# Designing a Minibinder Against a YbaK-Domain Protein: A Worked Example

A lone aspartate sets the character of this site. It sits on a strand of the target, just past a loop that offers a proline and several exposed backbone groups, and an arginine on a neighbouring strand lies close by. A binder that settles here has to satisfy the acid without crowding the loop or clashing with the arginine.

The target is the YbaK/aminoacyl-tRNA synthetase-associated domain-containing protein from Lactobacillaceae. The binder is a 92-residue helical minibinder. Every structure and every outcome below is computed, not measured, and may be wrong.

Target sequence: MSLENVRSFFKQYQLENRIHVFDESTATVAEAAAVLEVKPEQIAKTLAFSLKERPIVIVTEGTAKISNPKYKAAFKQRAHMVKADELEDLIGHPLGGVCPFALKPAVDVYLDESLKKHDVIYPAAGTANAAVKLTVAELEKYAQPVAWVYVIKE

Starting binder sequence: SPEEERRRRRFLRLLVRRLRRQAGMPQTPENLEELAEAIAALAEREGQSPELVAEFVRANAREIGYSPEVAEELLRRFLRQYGERAARRAAQ

Predicted starting complex, target first:
């Protein structure tokens, strides 16, 4: 279902061939990097948080870690990660498949500046064994973020 | 006021992003209801009138990817959701 939604989303742009489904797990950054034979920094991980008003996702490069002070400065509240058993209901994707496409309509998308170091990156594609190949420009175009943020540890 | 105009422009950008993101998804009653709920919550959060939403959607729906018929259905759901939210606030 979630993979089907991501496929349908990209089909409208004739980009469904960018989605790759594997026999192996791509649920973690290390697993995805190994399966795709790319550097972990080229994996785009999508982290889900619950704000008082709405769920959000933040997309970062794979090796980046959230800085709680920078997050609090940007969003004016503490980071509150969405629990794994709530992801599908709030975000529209299962654990290991969270990406900024085909989201529930209440979800706001943010892109972290850490992504700008790369041309090509690999987000998940709605399941724990799928990824999509995009440029950072394509990610911005199709994820339609509210804003760019800088909320990672240096 | 300049501040009100900046808030209105920010709201319309957020509205357009939600509408465009969802235009490529199946436009089922369930999906339109979820979208309507999200837009009602956004308008309430940003302090914007339901009339602004209706005017914007009617003026821009076809360009964004909604037939006039789907746009009117979305607006009916939005107005209901917005009204229910306003009633809950008044009761508290």
């Amino acid at each position: 279902m979630s993979l089907e939604n991501v496929r349908s989303f990209f089909k409208q742009y004739q980009l469904e061939n960018r989605i790759h489904v594997f026999d192996e797990s791509t649920a973690t950054v290390a697993e995805a990097a190994a399966v795709l034979e790319v550097k972990p920094e080229q994996i785009a991980k999508t982290l889900a948080f619950s704000l008082k008003e709405r769920p959000i996702v933040i997309v970062t490069e794979g090796t980046a870690k959230i800085s709680n002070p920078k997050y609090k400065a940007a969003f004016k509240q503490r980071a509150h990660m969405v629990k794994a058993d709530e992801l599908e209901d709030l975000i529209g994707h299962p654990l290991g498949g969270v990406c900024p496409f085909a989201l529930k309509p209440a979800v706001d998308v943010y892109l972290d500046e850490s992504l700008k170091k790369h041309d090509v990156i690999y987000p998940a594609a709605g399941t724990a064994n799928a990824a999509v190949k995009l440029t950072v420009a394509e990610l911005e175009k199709y994820a339609q973020p509210v804003a760019w943020v800088y909320v990672i540890k240096e | 006021s300049p501040e009100e105009e900046r808030r209105r422009r920010r709201f319309l950008r957020l509205l357009v992003r939600r509408l465009r993101r969802q235009a490529g998804m199946p436009q089922t009653p369930e999906n339109l209801e979820e979208l309507a709920e999200a837009i009602a919550a956004l308008a309430e959060r940003e302090g914007q009138s339901p009339e602004l939403v209706a005017e914007f959607v009617r003026a821009n729906a076809r360009e964004i990817g909604y037939s006039p018929e789907v746009a009117e259905e979305l607006l009916r759901r939005f107005l209901r959701q917005y009204g229910e939210r306003a009633a809950r606030r008044a009761a508290q």

The aspartate is D108 of the target, the loop runs from L103 to V107, and the nearby arginine is R54. In the starting model, binder helix 1 lies along this loop and reaches a second one, Q144 to V146. Its R18 forms a salt bridge with D108 and hydrogen-bonds to the backbone of P105 and A106. On binder helix 2, R45 also forms a salt bridge with D108, while E34, L35 and A38 rest against P105.

Each mutant below carries one substitution and is compared with the baseline, the best design so far. A mutant that ranks higher becomes the new baseline; otherwise the baseline stays as it is.

## 1. P2S

The first substitution replaces a proline with serine near the start of binder helix 1. The mutant ranks about level with the baseline, which is kept.

P2 has no lasting contact with the target, and neither does S2. Serine is smaller and more polar than proline, but with no target residue nearby that difference has little to act on, which probably explains the flat result.

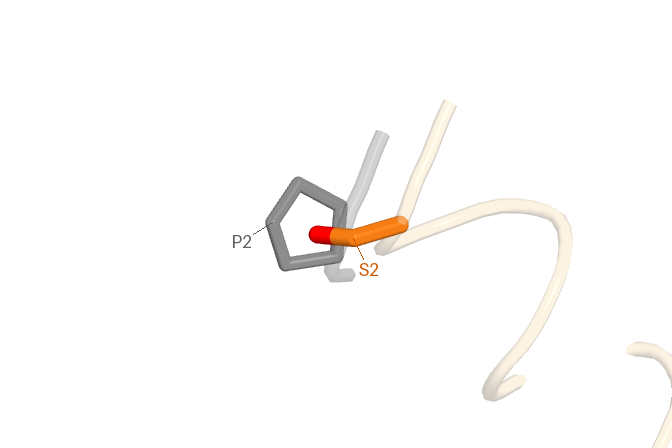
Close-up of P2S, with the old side chain in gray and the new one in orange; target residues are blue in these views, but none is close enough to be drawn here. Throughout, dashed lines are the polar contacts of just the one model drawn; the text goes by what most predictions agree on, which may be fewer bonds.

## 2. Q22Y

Here a glutamine near the end of helix 1 becomes tyrosine. By the model, this mutant is far less likely to bind, and the baseline stands.

In the baseline, the Q22 side chain hydrogen-bonds to the backbone of target L103 and rests against P105. With Y22 the model no longer settles on a reliable placement for the binder, so there are no new contacts to interpret. Tyrosine is much bulkier than glutamine, and a likely reason is that this spot beside the loop has no room for the ring.

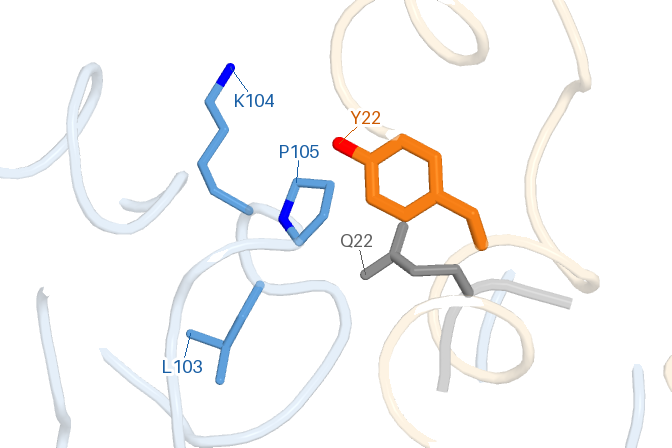
Close-up of Q22Y beside target residues L103, K104 and P105.

## 3. R18Q

This substitution exchanges the arginine at position 18, in the middle of helix 1, for glutamine. Predicted affinity is far lower, and the baseline is unchanged.

R18 has two roles in the baseline: it hydrogen-bonds to the backbone of P105 and A106, and it pairs its positive charge with D108. Glutamine can still hydrogen-bond but carries no charge, so it cannot form the salt bridge. That loss probably matters, though the mutant's placement is too uncertain to show what replaces it.

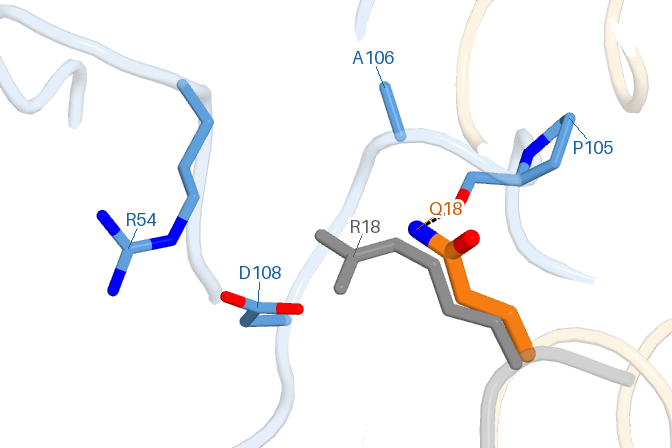
Close-up of R18Q near target residues R54, P105, A106 and D108.

## 4. G24P

Position 24 lies in the loop that follows helix 1, and here its glycine becomes proline. The mutant ranks far higher than the baseline and takes its place, so P24 is carried forward.

G24 has no side chain to offer and only grazes S8 and Q12 on the target. P24 sits against F9, Q12 and Y13, two of them aromatic. The gain plausibly comes from the nonpolar surface that proline adds next to those rings.

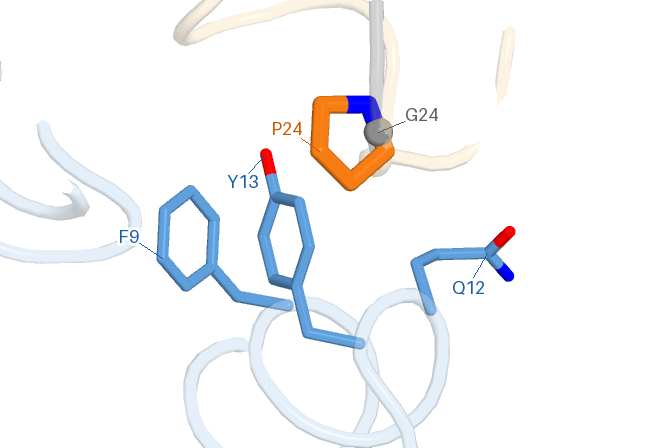
Close-up of G24P with target residues F9, Q12 and Y13.

## 5. R17N

Now the arginine at position 17, on helix 1, becomes asparagine in the design that already holds P24. By the model this mutant is far more likely to bind, and it becomes the new baseline, with N17 and P24 together.

R17 hydrogen-bonds to the backbone of P145 and touches V146. N17 hydrogen-bonds to the backbone of Y142 instead and lies against Q144. Its neighbours rearrange too: R10 gains a hydrogen bond to the backbone of V146, R13 meets Q144, and R18 now rests on P105, while R18 and R21 each give up a backbone hydrogen bond. Asparagine is smaller than arginine and uncharged, which may let the helix settle differently here.

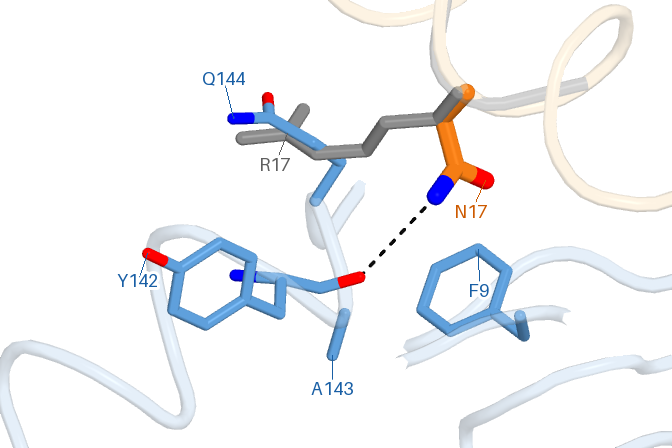
Close-up of R17N, with the old binder laid onto the new pose, near target residues F9, Y142, A143 and Q144.

## 6. A38L

This mutant enlarges a small residue on helix 2, turning alanine 38 into leucine. It ranks far lower, and the baseline holds.

A38 nestles against P105 and A106 of the target loop. Leucine is just as nonpolar, so the chemistry is familiar, but it is considerably larger. The model loses its confident placement of the binder, which suggests that the gap between helix 2 and the loop is too tight for the extra bulk.

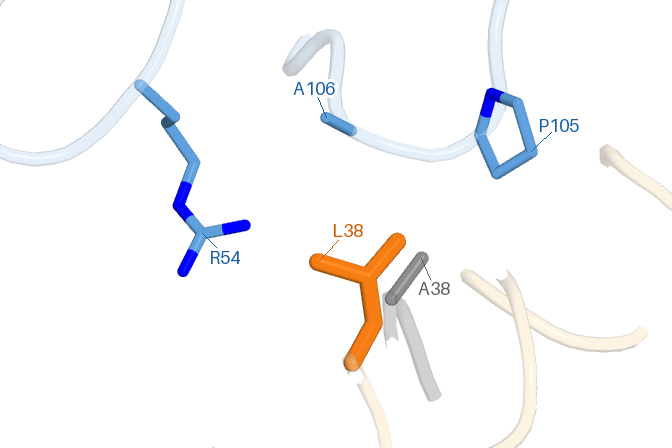
Close-up of A38L near target residues R54, P105 and A106.

## 7. F11L

On helix 1, phenylalanine 11 becomes leucine. The outcome is essentially a tie, so the baseline remains.

Neither F11 nor L11 keeps a steady contact with the target. The one recorded change is elsewhere, where R13 gains a hydrogen bond to the backbone of P145, and it brings no visible benefit. One nonpolar side chain has replaced another away from the interface, so a neutral result is unsurprising.

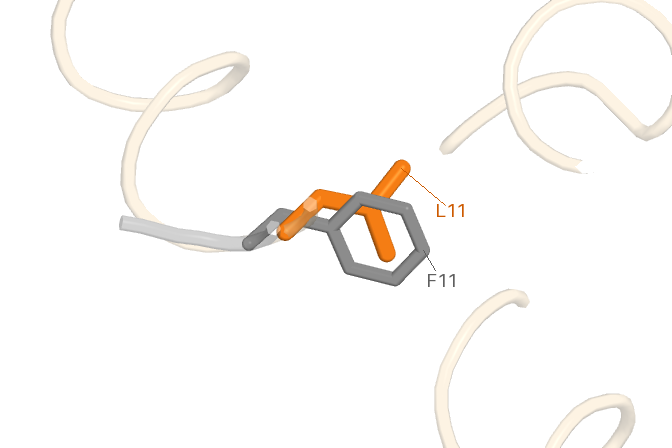
Close-up of F11L, with no target residue close enough to be drawn.

## 8. R20H

Arginine 20, further along helix 1, is replaced by histidine. The mutant ranks about the same as the baseline, which is not replaced.

The contacts at this position are the same before and after. Residue 20 hydrogen-bonds to Q12 through both its backbone and its side chain, and it lies against Q12 and Y13. Both side chains are polar and can hydrogen-bond, which may be why the exchange is tolerated. Nearby, R13 gains a hydrogen bond to the backbone of P145 as R10 loses its own to V146.

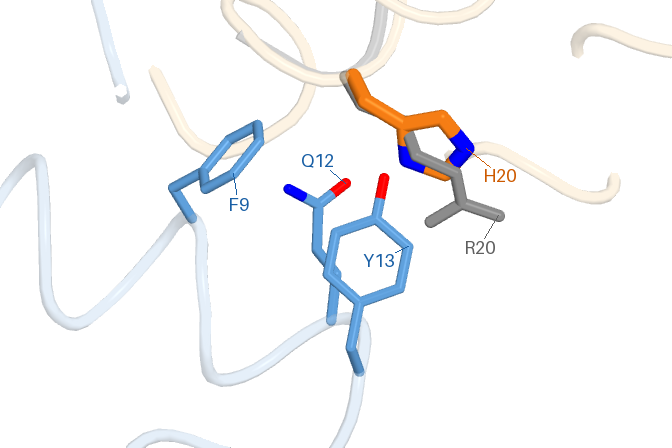
Close-up of R20H with target residues F9, Q12 and Y13.

## 9. E34D

The substitution at position 34, on helix 2, shortens glutamate to aspartate and keeps the negative charge. Even so, predicted affinity is far lower, and the baseline stays.

Both E34 and D34 rest against P105, so the local contact does not explain the drop. The differences lie on helix 1: R10 loses its hydrogen bond to the backbone of V146, R13 and N17 move off Q144, and N17, R18 and R21 pick up other contacts. The shorter side chain may be behind this, but the link is unclear.

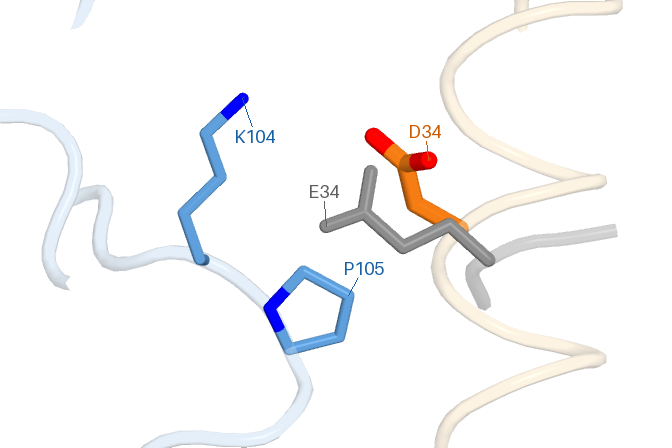
Close-up of E34D near target residues K104 and P105.

## 10. R10V

Near the start of helix 1, arginine 10 becomes valine. By the model, the mutant is far less likely to bind, and the baseline is retained.

R10 hydrogen-bonds to the backbone of V146. Valine has no polar group in its side chain, so it cannot do the same, and V10 makes no steady contact at all. That is a plausible part of the cause but not all of it, since the R20H mutant loses the same hydrogen bond and holds its rank. Here R13 and N17 also leave Q144, and R18 leaves P105.

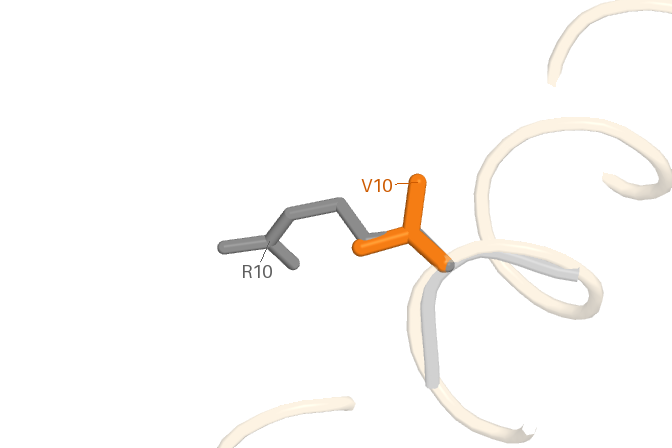
Close-up of R10V, with the old binder laid onto the new pose and no target residue close enough to be drawn.

## 11. R21N

This mutant has asparagine in place of arginine 21, late in helix 1. It ranks lower than the baseline, clearly though not drastically, and is set aside.

R21 lies against L103 and hydrogen-bonds to the backbone of K104 and V107. N21 turns to F9 and A102 instead, with a hydrogen bond to the backbone of A102. Asparagine is shorter, which probably explains why it gives up the span of loop that arginine covers. Gains elsewhere, including a hydrogen bond from Q22 to the backbone of L103 and a salt bridge between E34 and K104, do not make up the difference.

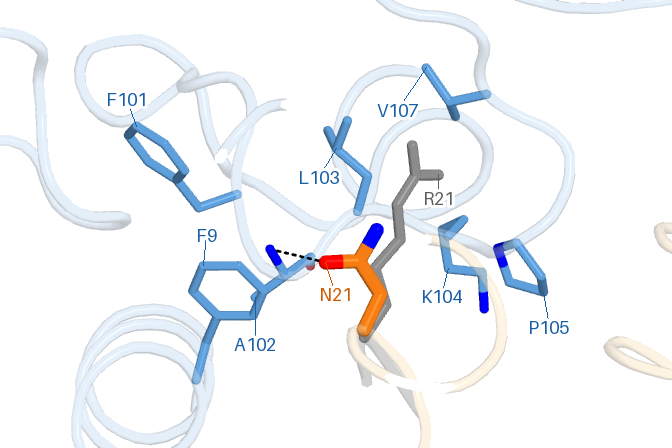
Close-up of R21N near target residues F9, A102, L103, K104 and V107.

## 12. R45Q

Arginine 45, on helix 2, becomes glutamine. The mutant has lower predicted affinity, again by a plain margin, and the baseline is kept.

R45 forms a salt bridge with D108 but also sits close to R54, a like charge. Q45 removes that repulsion and hydrogen-bonds to R54 and to the backbone of E53. It also gives up the salt bridge, since glutamine is uncharged, and this probably costs more than the relief returns. The whole binder shifts as well, so the effect cannot be pinned to this residue's contacts alone.

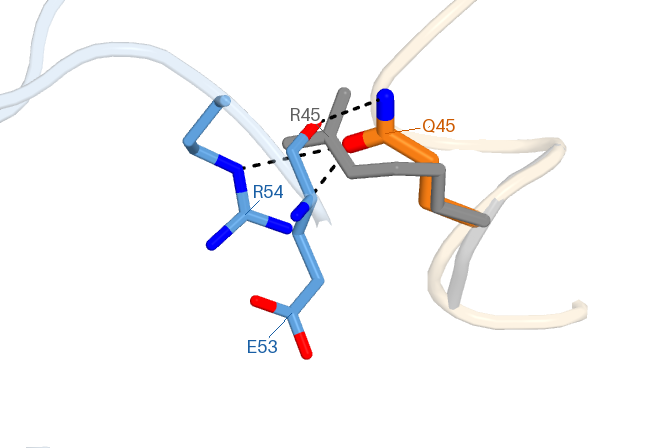
Close-up of R45Q, with the old binder laid onto the new pose, near target residues E53 and R54.

## 13. N17A

Position 17 changes again, this time from asparagine to alanine. The result is a near match for the baseline, which stays in place.

A17 still lies against Q144 but cannot hydrogen-bond to the backbone of Y142, because its side chain has no polar group. Losing that bond makes little difference in the prediction. Asparagine and alanine are both smaller than arginine and uncharged, so the earlier gain from R17N may owe more to removing arginine than to the new hydrogen bond.

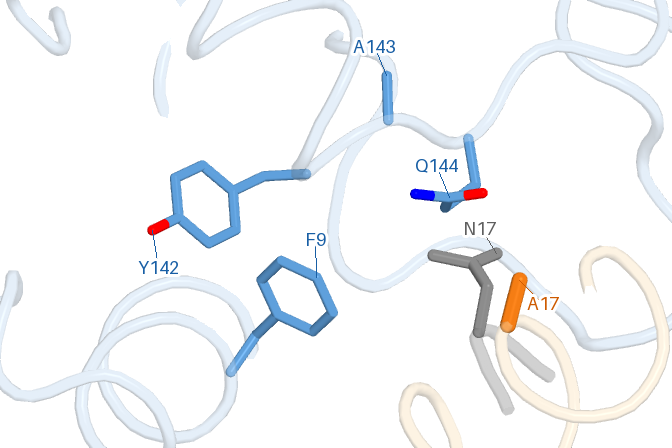
Close-up of N17A near target residues F9, Y142, A143 and Q144.

## 14. R18Y

Position 18 is also revisited, with tyrosine replacing arginine. The mutant ranks far lower, and the baseline is untouched.

In the current baseline, R18 hydrogen-bonds to the backbone of P105 and V107, rests on P105 and forms its salt bridge with D108. Tyrosine brings an aromatic ring but no positive charge, and the model cannot place the binder with confidence. Glutamine failed in the same way here, so the missing charge is the simplest shared explanation.

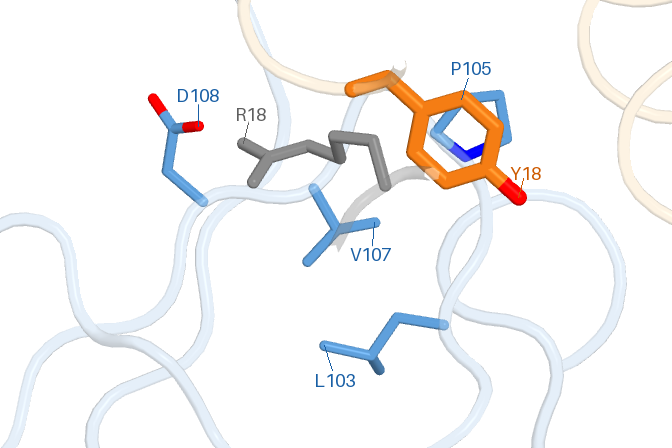
Close-up of R18Y near target residues L103, P105, V107 and D108.

## 15. E34L

The last mutant replaces glutamate 34, on helix 2, with leucine. It ranks level with the baseline, which therefore stands.

E34 rests against P105, while L34 hardly meets it. Leucine is uncharged, so a negative charge does not seem to be needed here. That also means charge cannot account for the poor showing of E34D, which kept it.

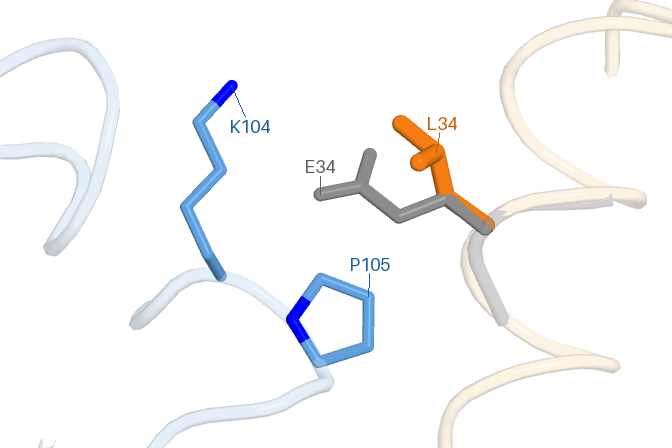
Close-up of E34L near target residues K104 and P105.

## The final design

The best design is the baseline set by R17N, which differs from the start by two substitutions, G24P and R17N. It ranks far higher than the starting binder, and its modelled interface is confident.

Final binder sequence: SPEEERRRRRFLRLLVNRLRRQAPMPQTPENLEELAEAIAALAEREGQSPELVAEFVRANAREIGYSPEVAEELLRRFLRQYGERAARRAAQ

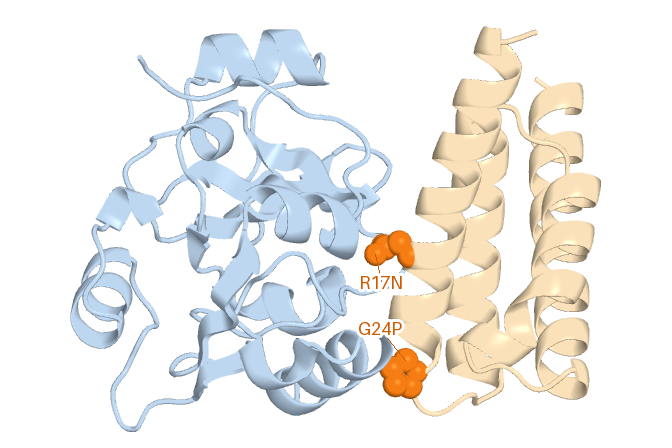
The whole final complex, with the target in pale blue, the binder in pale orange, and the side chains that differ from the start as orange spheres.

## What this target wants from a binder

The predictions favor a positive charge facing D108. Arginine at binder position 18 looks essential, as both glutamine and tyrosine fare far worse. Arginine at 45 is also preferred to glutamine, despite its closeness to R54.

Along helix 1, they favor arginine at 21, where it covers the L103 to V107 loop, and at 10, where it can reach the backbone of V146. Only one alternative was tried at each, so other side chains remain open. Position 17 is different: small, uncharged asparagine or alanine serves better than arginine. Position 20 accepts arginine or histidine.

Around P105, bulk is the thing to avoid. Alanine suits position 38 and glutamine suits 22, while leucine and tyrosine, respectively, are strongly disfavored. Position 34 takes glutamate or leucine but not aspartate, for reasons the contacts leave unclear.

In the loop after helix 1, proline at 24 is strongly favored over glycine. It offers a nonpolar surface to the target helix holding S8, F9, Q12 and Y13, although which of these it touches varies between models. Positions 2 and 11, away from the interface, appear free to change, at least in the ways tried here.